# Mutating a minibinder against GrdX

The target is the GrdX protein from the Terrabacteria group.

Target sequence: MKRGYVIITNNPIVGGALGGKCEVIYITCTYEDILKKIRDKIHLGYRLMSHPLSGSVKPGETPYKSVMLSADANRVDMKSLSMIESAIQSCAKFNFKQDCYDGKILEDFQQVDLSLIKSGIDSAGIG

Starting binder sequence: SVPGLQEAAAVMRRIERGPTPRDLARFRSLMLSVIASIGRNGASPADRALFRSILRRLKRVLQ

Structure prediction before any mutation:
Amino acid sequence: MKRGYVIITNNPIVGGALGGKCEVIYITCTYEDILKKIRDKIHLGYRLMSHPLSGSVKPGETPYKSVMLSADANRVDMKSLSMIESAIQSCAKFNFKQDCYDGKILEDFQQVDLSLIKSGIDSAGIG
Amino acid sequence: SVPGLQEAAAVMRRIERGPTPRDLARFRSLMLSVIASIGRNGASPADRALFRSILRRLKRVLQ
Repeated sequence: MKRGYVIITNNPIVGGALGGKCEVIYITCTYEDILKKIRDKIHLGYRLMSHPLSGSVKPGETPYKSVMLSADANRVDMKSLSMIESAIQSCAKFNFKQDCYDGKILEDFQQVDLSLIKSGIDSAGIG
Repeated sequence: SVPGLQEAAAVMRRIERGPTPRDLARFRSLMLSVIASIGRNGASPADRALFRSILRRLKRVLQ
């Protein structure tokens, strides 16, 4: 049974963890690039079902981002567009320095991102 | 001591009682800062253990 949403992520562990429950689109790209790809989807009429930013004031503190989008497309949702443009603008000011961290620390970033997208799924009651 | 780690533990207790969007957003920010601090500066064995405990608790609550 298909769900009413899709997860778009650059986090390599999300597909293995959630692919049995919902559609996961994994793209090997930067945090900023994943946001731009999500913006392209919003222009096609897909809507944000999770927030593209946390409450962090320093974008670039993590290389990983996972976002829920609607599975269907309709008219362009201006609220989604405004949210994603703000996120991209904030991100463009900073870059994550991935080479400053070893792989074990990168795995910690992956786990936090996965846990929080799971929380978005549970809060939406989608399962 | 790792800055923000004790606050992350406190927010985790609130999440265990019932996650709210505000607590989840605060928790994300704190955990990202904690991870970055541990990666750049290291942490004591006790702080590493606390951090791992918080991460395990988050995984369990959100399963």

Every structure and binding outcome here comes from prediction, and none has been measured.

## I35R

Binder residue I35, on helix 2, rests against the target's D108, F109 and V112. How does I35R alter the way the binder recognises the target?

Predicted recognition worsens sharply, and the candidate has no reliable placement. Arginine might seem a good partner for D108, but it probably brings a charge into a largely hydrophobic contact. The starting sequence remains the working design, the one on which the next candidate is built.

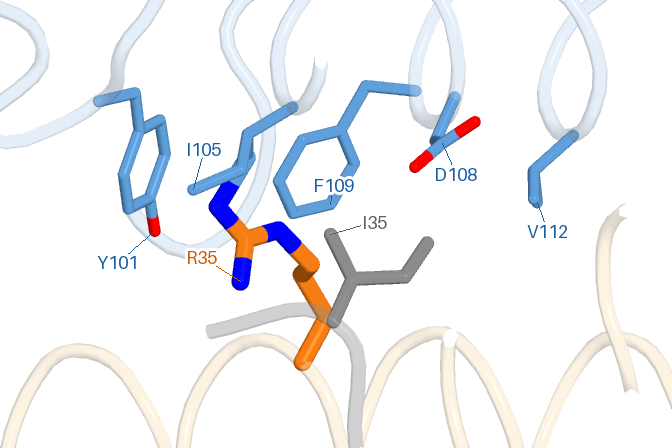
I35R, with the old side chain in gray, the new one in orange and target residues Y101, I105, D108, F109 and V112 in blue. The close-ups each come from a single predicted structure, whose polar contacts are dashed; the text follows the consensus of the predictions, so the two can differ.

## R28S, M31Y, R40F and R52N

On binder helix 2, R28 hydrogen-bonds to target S54 and touches L116, M31 meets target V112, and R40 hydrogen-bonds to target Y101. On helix 3, R52 forms a salt bridge with target D108. After these four mutations, how well does this binder bind?

Less well than before, the prediction suggests. Its position becomes uncertain. Giving up the arginines' polar interactions may contribute, but no single mutation can be blamed.

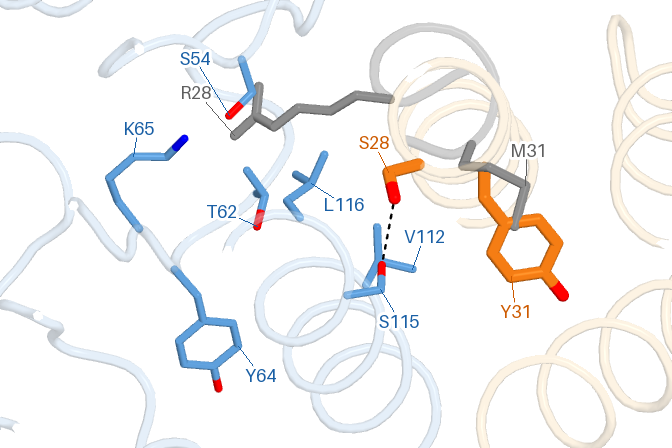
R28S and M31Y, with target residues including S54, V112 and L116.

## A36L

The binder's small A36, on helix 2, only grazes target Y101 and F109. Is A36L harmful or helpful?

Harmful, according to the prediction. No dependable complex emerges, so the idea that leucine crowds those aromatic rings is only a guess.

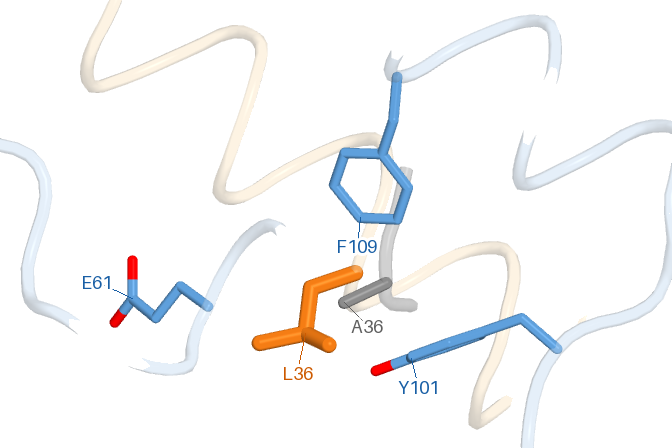
A36L beside target E61, Y101 and F109.

## I35L, I38L, G39S and K59G

Binder I35 lies against target D108, F109 and V112. Further along helix 2, I38 and G39 brush target I105, with G39 also near Y101, while K59 on helix 3 touches target Q111. How do these mutations alter recognition?

Modelled recognition worsens, leaving no clear binding arrangement. The helix 2 mutations may spoil a close fit, and glycine may loosen helix 3, but their effects cannot be separated.

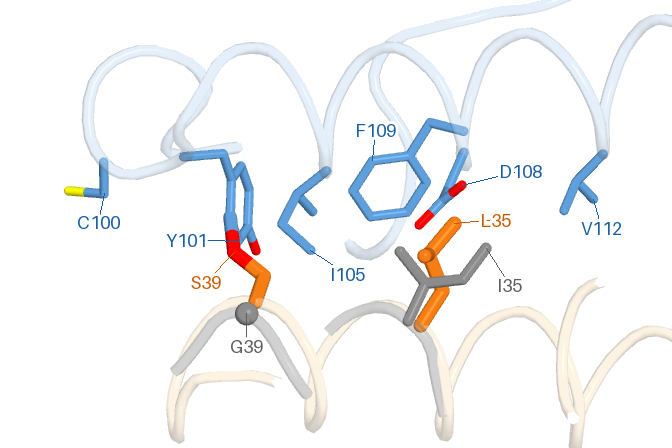
I35L and G39S, with target residues including Y101, I105 and F109.

## L62M

Near the end of helix 3, binder L62 sits against target S115 and S119. After L62M, how well does this binder bind?

Better than before, by prediction, and this candidate becomes the working design. Methionine keeps the contact with S119. Its flexible, unbranched chain may settle more easily there, though the contacts alone do not explain the gain.

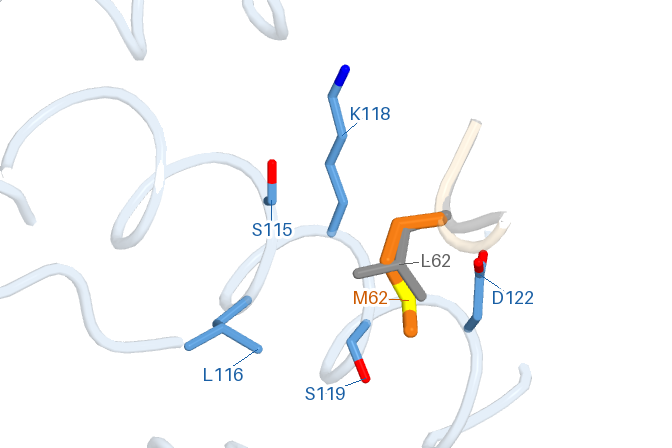
L62M, with target residues including S115, K118 and S119.

## R28V, L32I, A36I and G39I

Along binder helix 2, R28 touches target L116 and L32 meets target T62 and F109, while A36 and G39 skim the area around target Y101. Is putting a branched hydrophobic residue at each position harmful or helpful?

Harmful, the prediction indicates. Binder V28 and I32 both reach target V112, I36 meets target E61, and I39 meets target Y101 and I105. However, binder M31 and I35 lose V112, and R40 loses its hydrogen bond to Y101. The new packing may come at the expense of more useful interactions.

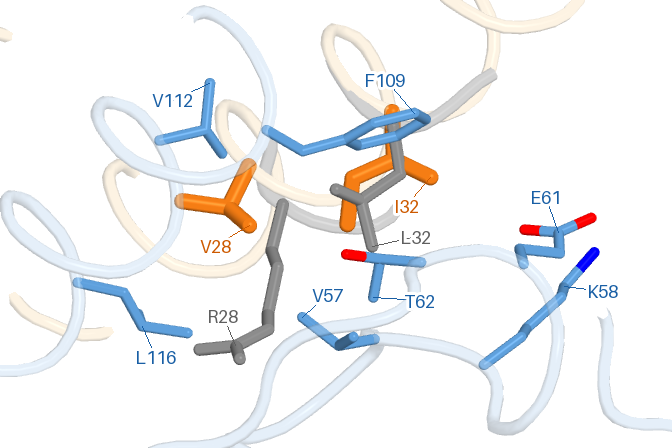
R28V and L32I, with target residues including T62, F109, V112 and L116.

## L24T

Early in helix 2, binder L24 makes only glancing contact with target L116 and S119. How does L24T alter recognition?

Predicted recognition worsens. Threonine brushes only S119, and binder M31 slips off target V112. Even at the edge of the interface, leucine's reach may help seat the helix.

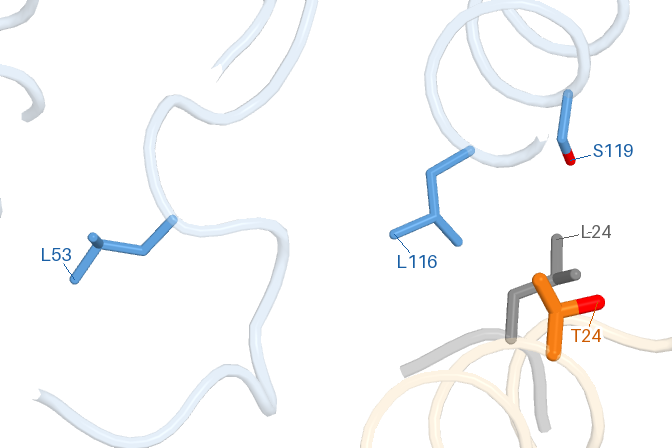
L24T near target L53, L116 and S119.

## G39L

Binder G39, on helix 2, lies just within reach of target C100, Y101 and I105. After G39L, how well does this binder bind?

It is expected to bind far less well, and it cannot be placed with confidence. Having no side chain, glycine probably permits a close approach that leucine obstructs.

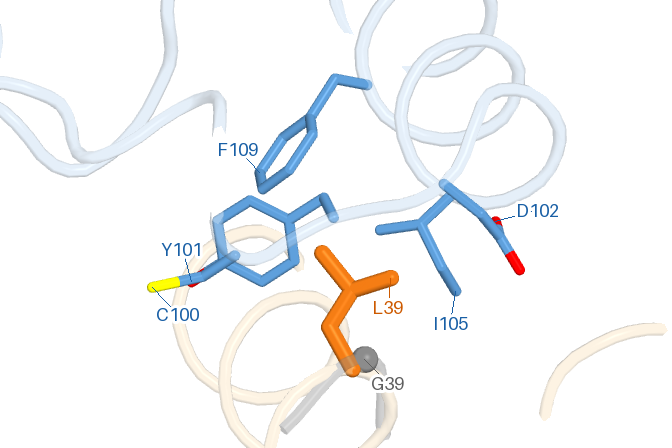
G39L laid onto the earlier design's pose, with target residues including C100, Y101 and I105.

## P21N, L24Y, L32M and A36W

On binder helix 2, P21 has no lasting target contact, L24 skims target L116 and S119, L32 meets target T62 and F109, and A36 grazes target Y101 and F109. Are these mutations harmful or helpful?

Very harmful, by prediction, with no trustworthy complex to inspect. The large rings of tyrosine and tryptophan may be hard to accommodate, although neither is tested alone here.

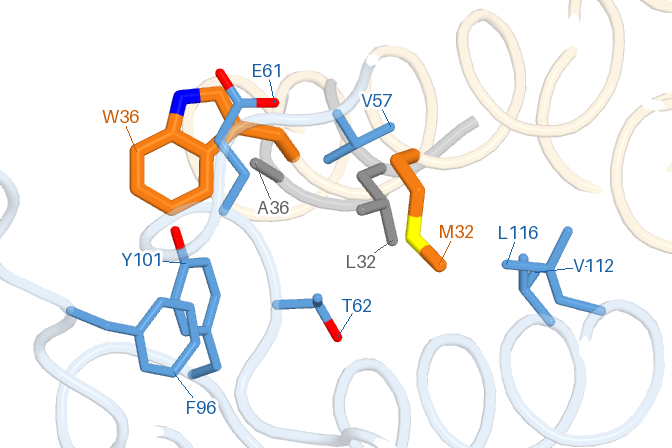
L32M and A36W, with target residues including E61, T62 and Y101.

## L32Y

Binder L32, midway along helix 2, nestles against target T62 and F109. How does L32Y alter recognition?

Predicted recognition improves greatly, and Y32 joins M62 in the working design. Tyrosine keeps those partners and adds target V57 and V112. Binder L24 now presses on target L116, and both L24 and R28 reach target I121. The broad ring probably covers this mostly hydrophobic patch more fully, enough to outweigh binder I35 losing V112 and R40 losing its hydrogen bond to target Y101.

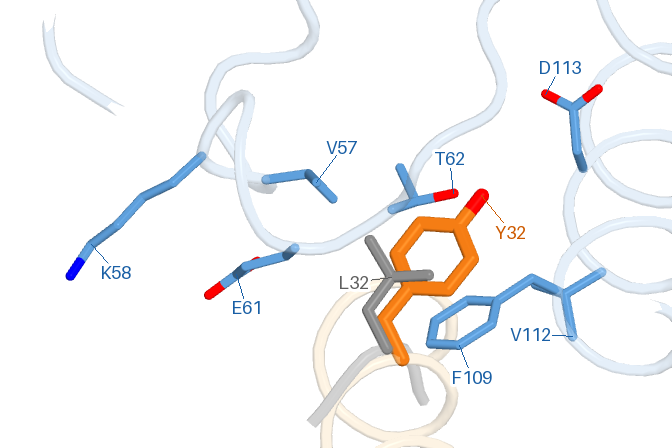
L32Y, with target residues including V57, T62, F109 and V112.

## R52K

Binder R52, on helix 3, pairs with the negative charge of target D108. After R52K, how well does this binder bind?

Less well, the prediction suggests. Lysine preserves the salt bridge, yet binder L24 loses target L116 and I121, and binder R28 also loses I121. The shorter side chain may hold the binder at a different angle, so conserving charge need not conserve fit.

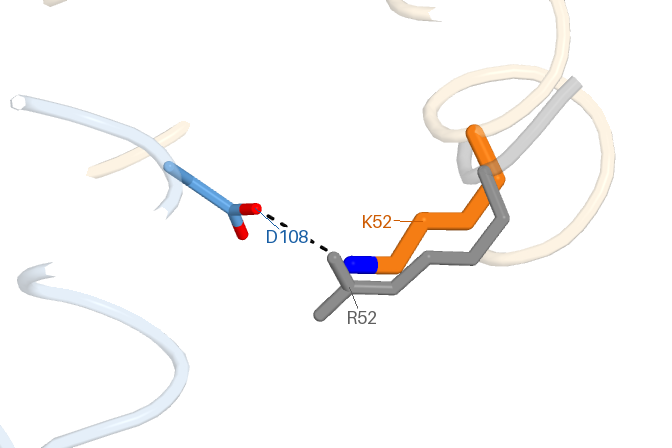
R52K beside target D108.

## A25L, R28Y, R52N and K59S

Binder A25 makes a backbone hydrogen bond to target S56. Nearby R28 hydrogen-bonds to target S54, lies against V57, L116 and I121, and pairs with D122. On helix 3, R52 and K59 meet target D108 and Q111 respectively. Are these mutations harmful or helpful?

Harmful, as modelled. Y28 finds target V112, S115 and L116, hydrogen-bonding to the S115 backbone, but L25 only grazes the target, and N52 and S59 make no lasting contact. Losing the salt bridges, along with binder L24's packing, plausibly outweighs the gains.

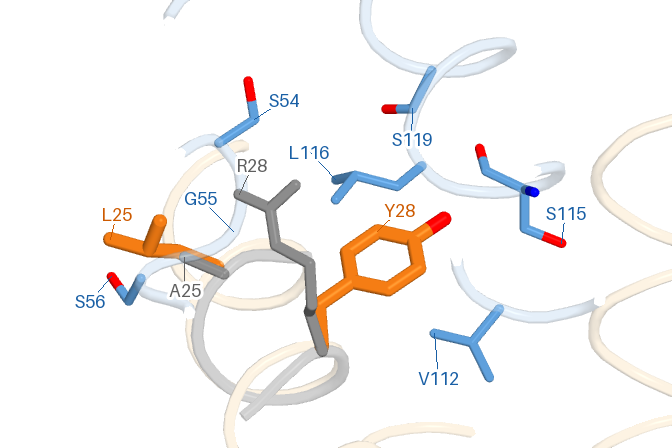
R28Y and A25L, with target residues including S56, S115 and L116.

## L24Y

In the working design, L24 is tucked against target L116, S119 and I121. How does L24Y alter recognition?

Computed recognition worsens greatly. Tyrosine retains only S119, and binder R28 loses both target I121 and its salt bridge to D122. Since the smaller threonine also fares poorly, this spot seems to suit leucine's size and nonpolar character.

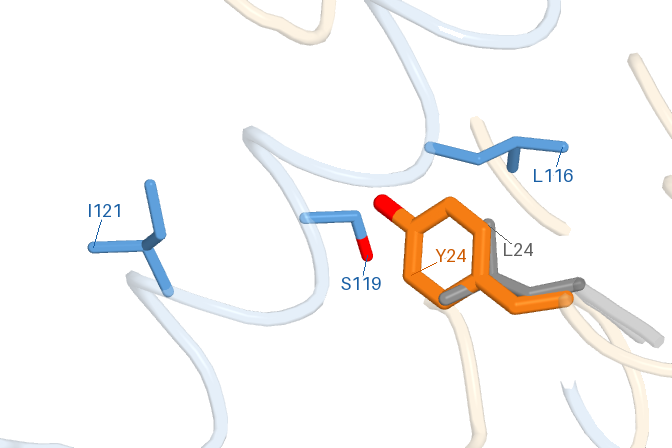
L24Y near target L116, S119 and I121.

## I54L

Binder I54, on helix 3, has no consistent contact with the target. After I54L, how well does this binder bind?

It is predicted to bind less well. Leucine also stays clear of the target, but binder R28 gains target V112 and S115 while binder L24 loses target L116, S119 and I121. Altered packing within the binder may be passed on to the interface.

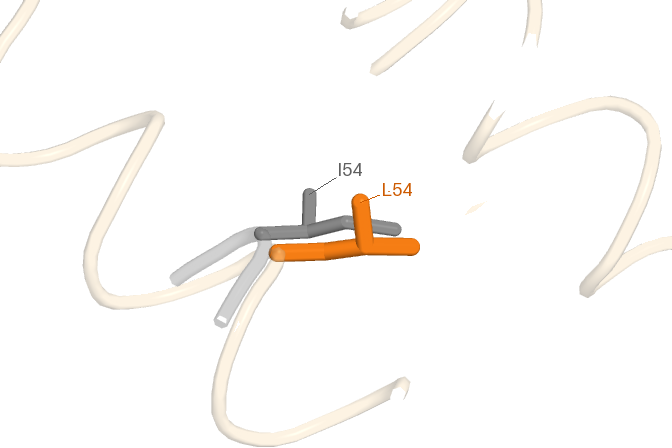
I54L, with no target residue close enough to be drawn.

## L58Y

Binder L58, on helix 3, leans on target S115. Is L58Y harmful or helpful?

Very harmful, the prediction indicates. Tyrosine still touches S115, and binder Y32 gains a hydrogen bond to the backbone of target D113, but binder L24 comes away from target L116, S119 and I121. The bulkier ring may lever that part of the binder out of place.

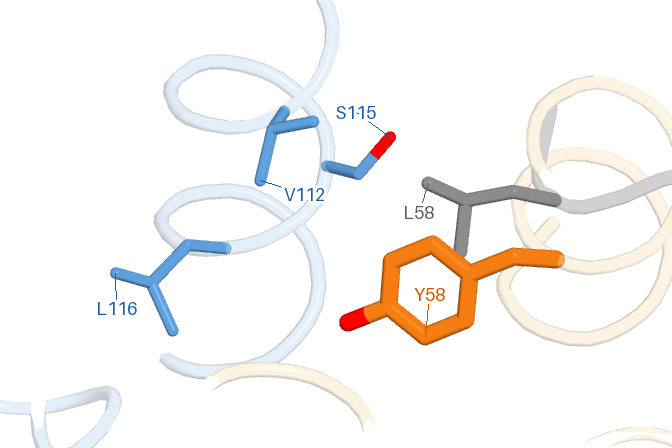
L58Y beside target V112, S115 and L116.

## G18R, R28Q, Y32L and R40H

Binder G18 sits in a loop without steady contacts, and R40 just brushes target Y101. Binder R28 engages target S54, V57, L116, I121 and D122, while Y32 covers target V57, T62, F109 and V112. How do these mutations alter recognition?

Predicted recognition worsens. Q28 keeps only L116, and L32 trades V57 and V112 for target S56 and E61. H40 rests on Y101, while R18 finds no regular partner. Removing the tyrosine is a likely cause, given its effect alone, but the other mutations may contribute.

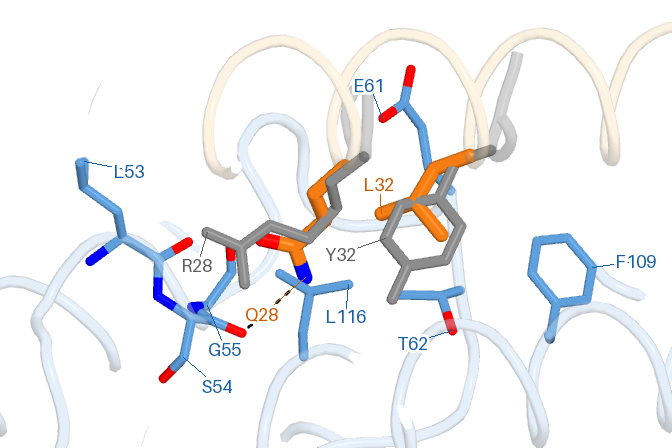
Y32L and R28Q, with target residues including E61, T62, F109 and L116.

## R28Q, A36I, F51K and I54L

Binder R28 has its network around target S54, L116 and D122, and A36 skims target Y101 and F109. On helix 3, F51 lies against target D108, while I54 stays off the interface. After these mutations, how well does this binder bind?

Better than before, by prediction, and all four enter the working design. The binder shifts on the target. Q28 hydrogen-bonds to target S115 and S119, I36 meets target E61 and F109, and K51 forms a salt bridge with D108. Binder L24 loses its packing, while Y32 gains target L116 and M62 gains target K118.

Lysine plausibly suits an acidic neighbour better than phenylalanine does, but no mutation can take sole credit. The other three each appear in an earlier losing candidate, which suggests that context matters.

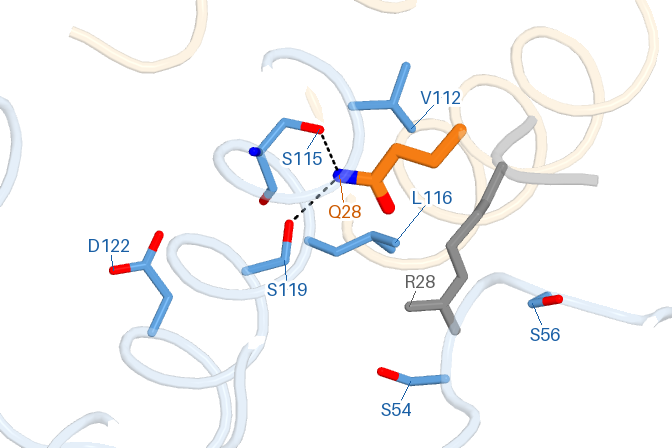
R28Q, with target residues including S115, L116 and S119.

## Y32R, K51R, L55K and L58R

Binder Y32 now covers target T62, F109, V112 and L116. On helix 3, K51 pairs with target D108, L55 rests against that same residue, and L58 touches target S115. Are these mutations harmful or helpful?

Very harmful, as predicted, and no credible bound position remains. Arginine probably cannot replace the ring on a hydrophobic patch, and the clustered positive charges may repel one another. The working design stays unchanged.

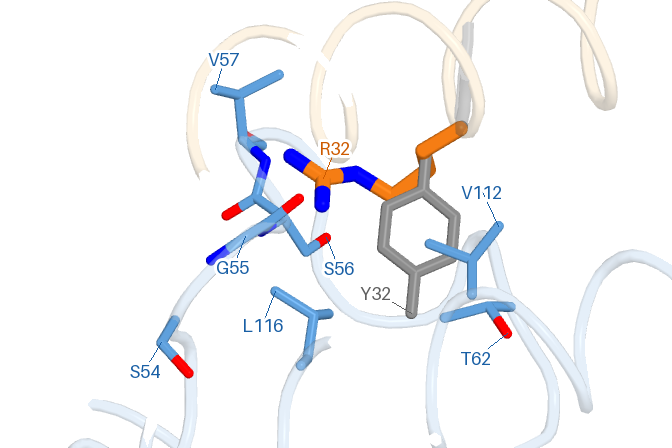
Y32R laid onto the earlier design's pose, with target residues including T62, V112 and L116.

## What GrdX wants from a binder

The best design overall carries R28Q, L32Y, A36I, F51K, I54L and L62M. It is predicted to bind far better than the start, with a confidently modelled interface.

Its sequence is: SVPGLQEAAAVMRRIERGPTPRDLARFQSLMYSVIISIGRNGASPADRALKRSLLRRLKRVMQ

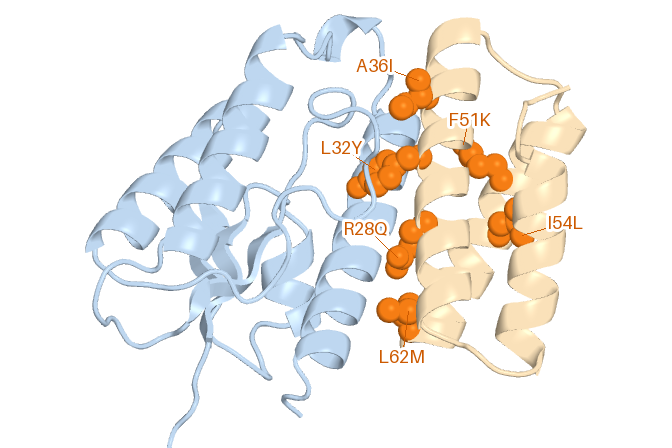
The whole final complex, with the target in pale blue, the binder in pale orange and side chains that differ from the start as orange spheres.

The predictions favor a hydrophobic centre on binder helix 2. Tyrosine at 32 has the strongest support, spreading across target T62, F109, V112 and L116, with isoleucines at 35 and 36 also meeting F109. Around it, they favor matched polar partners: glutamine at 28 for target S115 and S119, arginine at 40 for target E61, and lysine at 51 for target D108. The support for Q28, I36 and K51 comes only as a group, together with L54. On helix 3, leucines at 55 and 58 and methionine at 62 lie along target D108, S115 and K118.

The predictions disfavor arginine at binder position 35, added bulk at 39 and 58, and a cluster of positive charges in place of hydrophobic packing. Where L24 touches the target, neither threonine nor tyrosine replaces it well. Even conservative mutations such as R52K can cost contacts far away, so each side chain is best judged against the whole interface.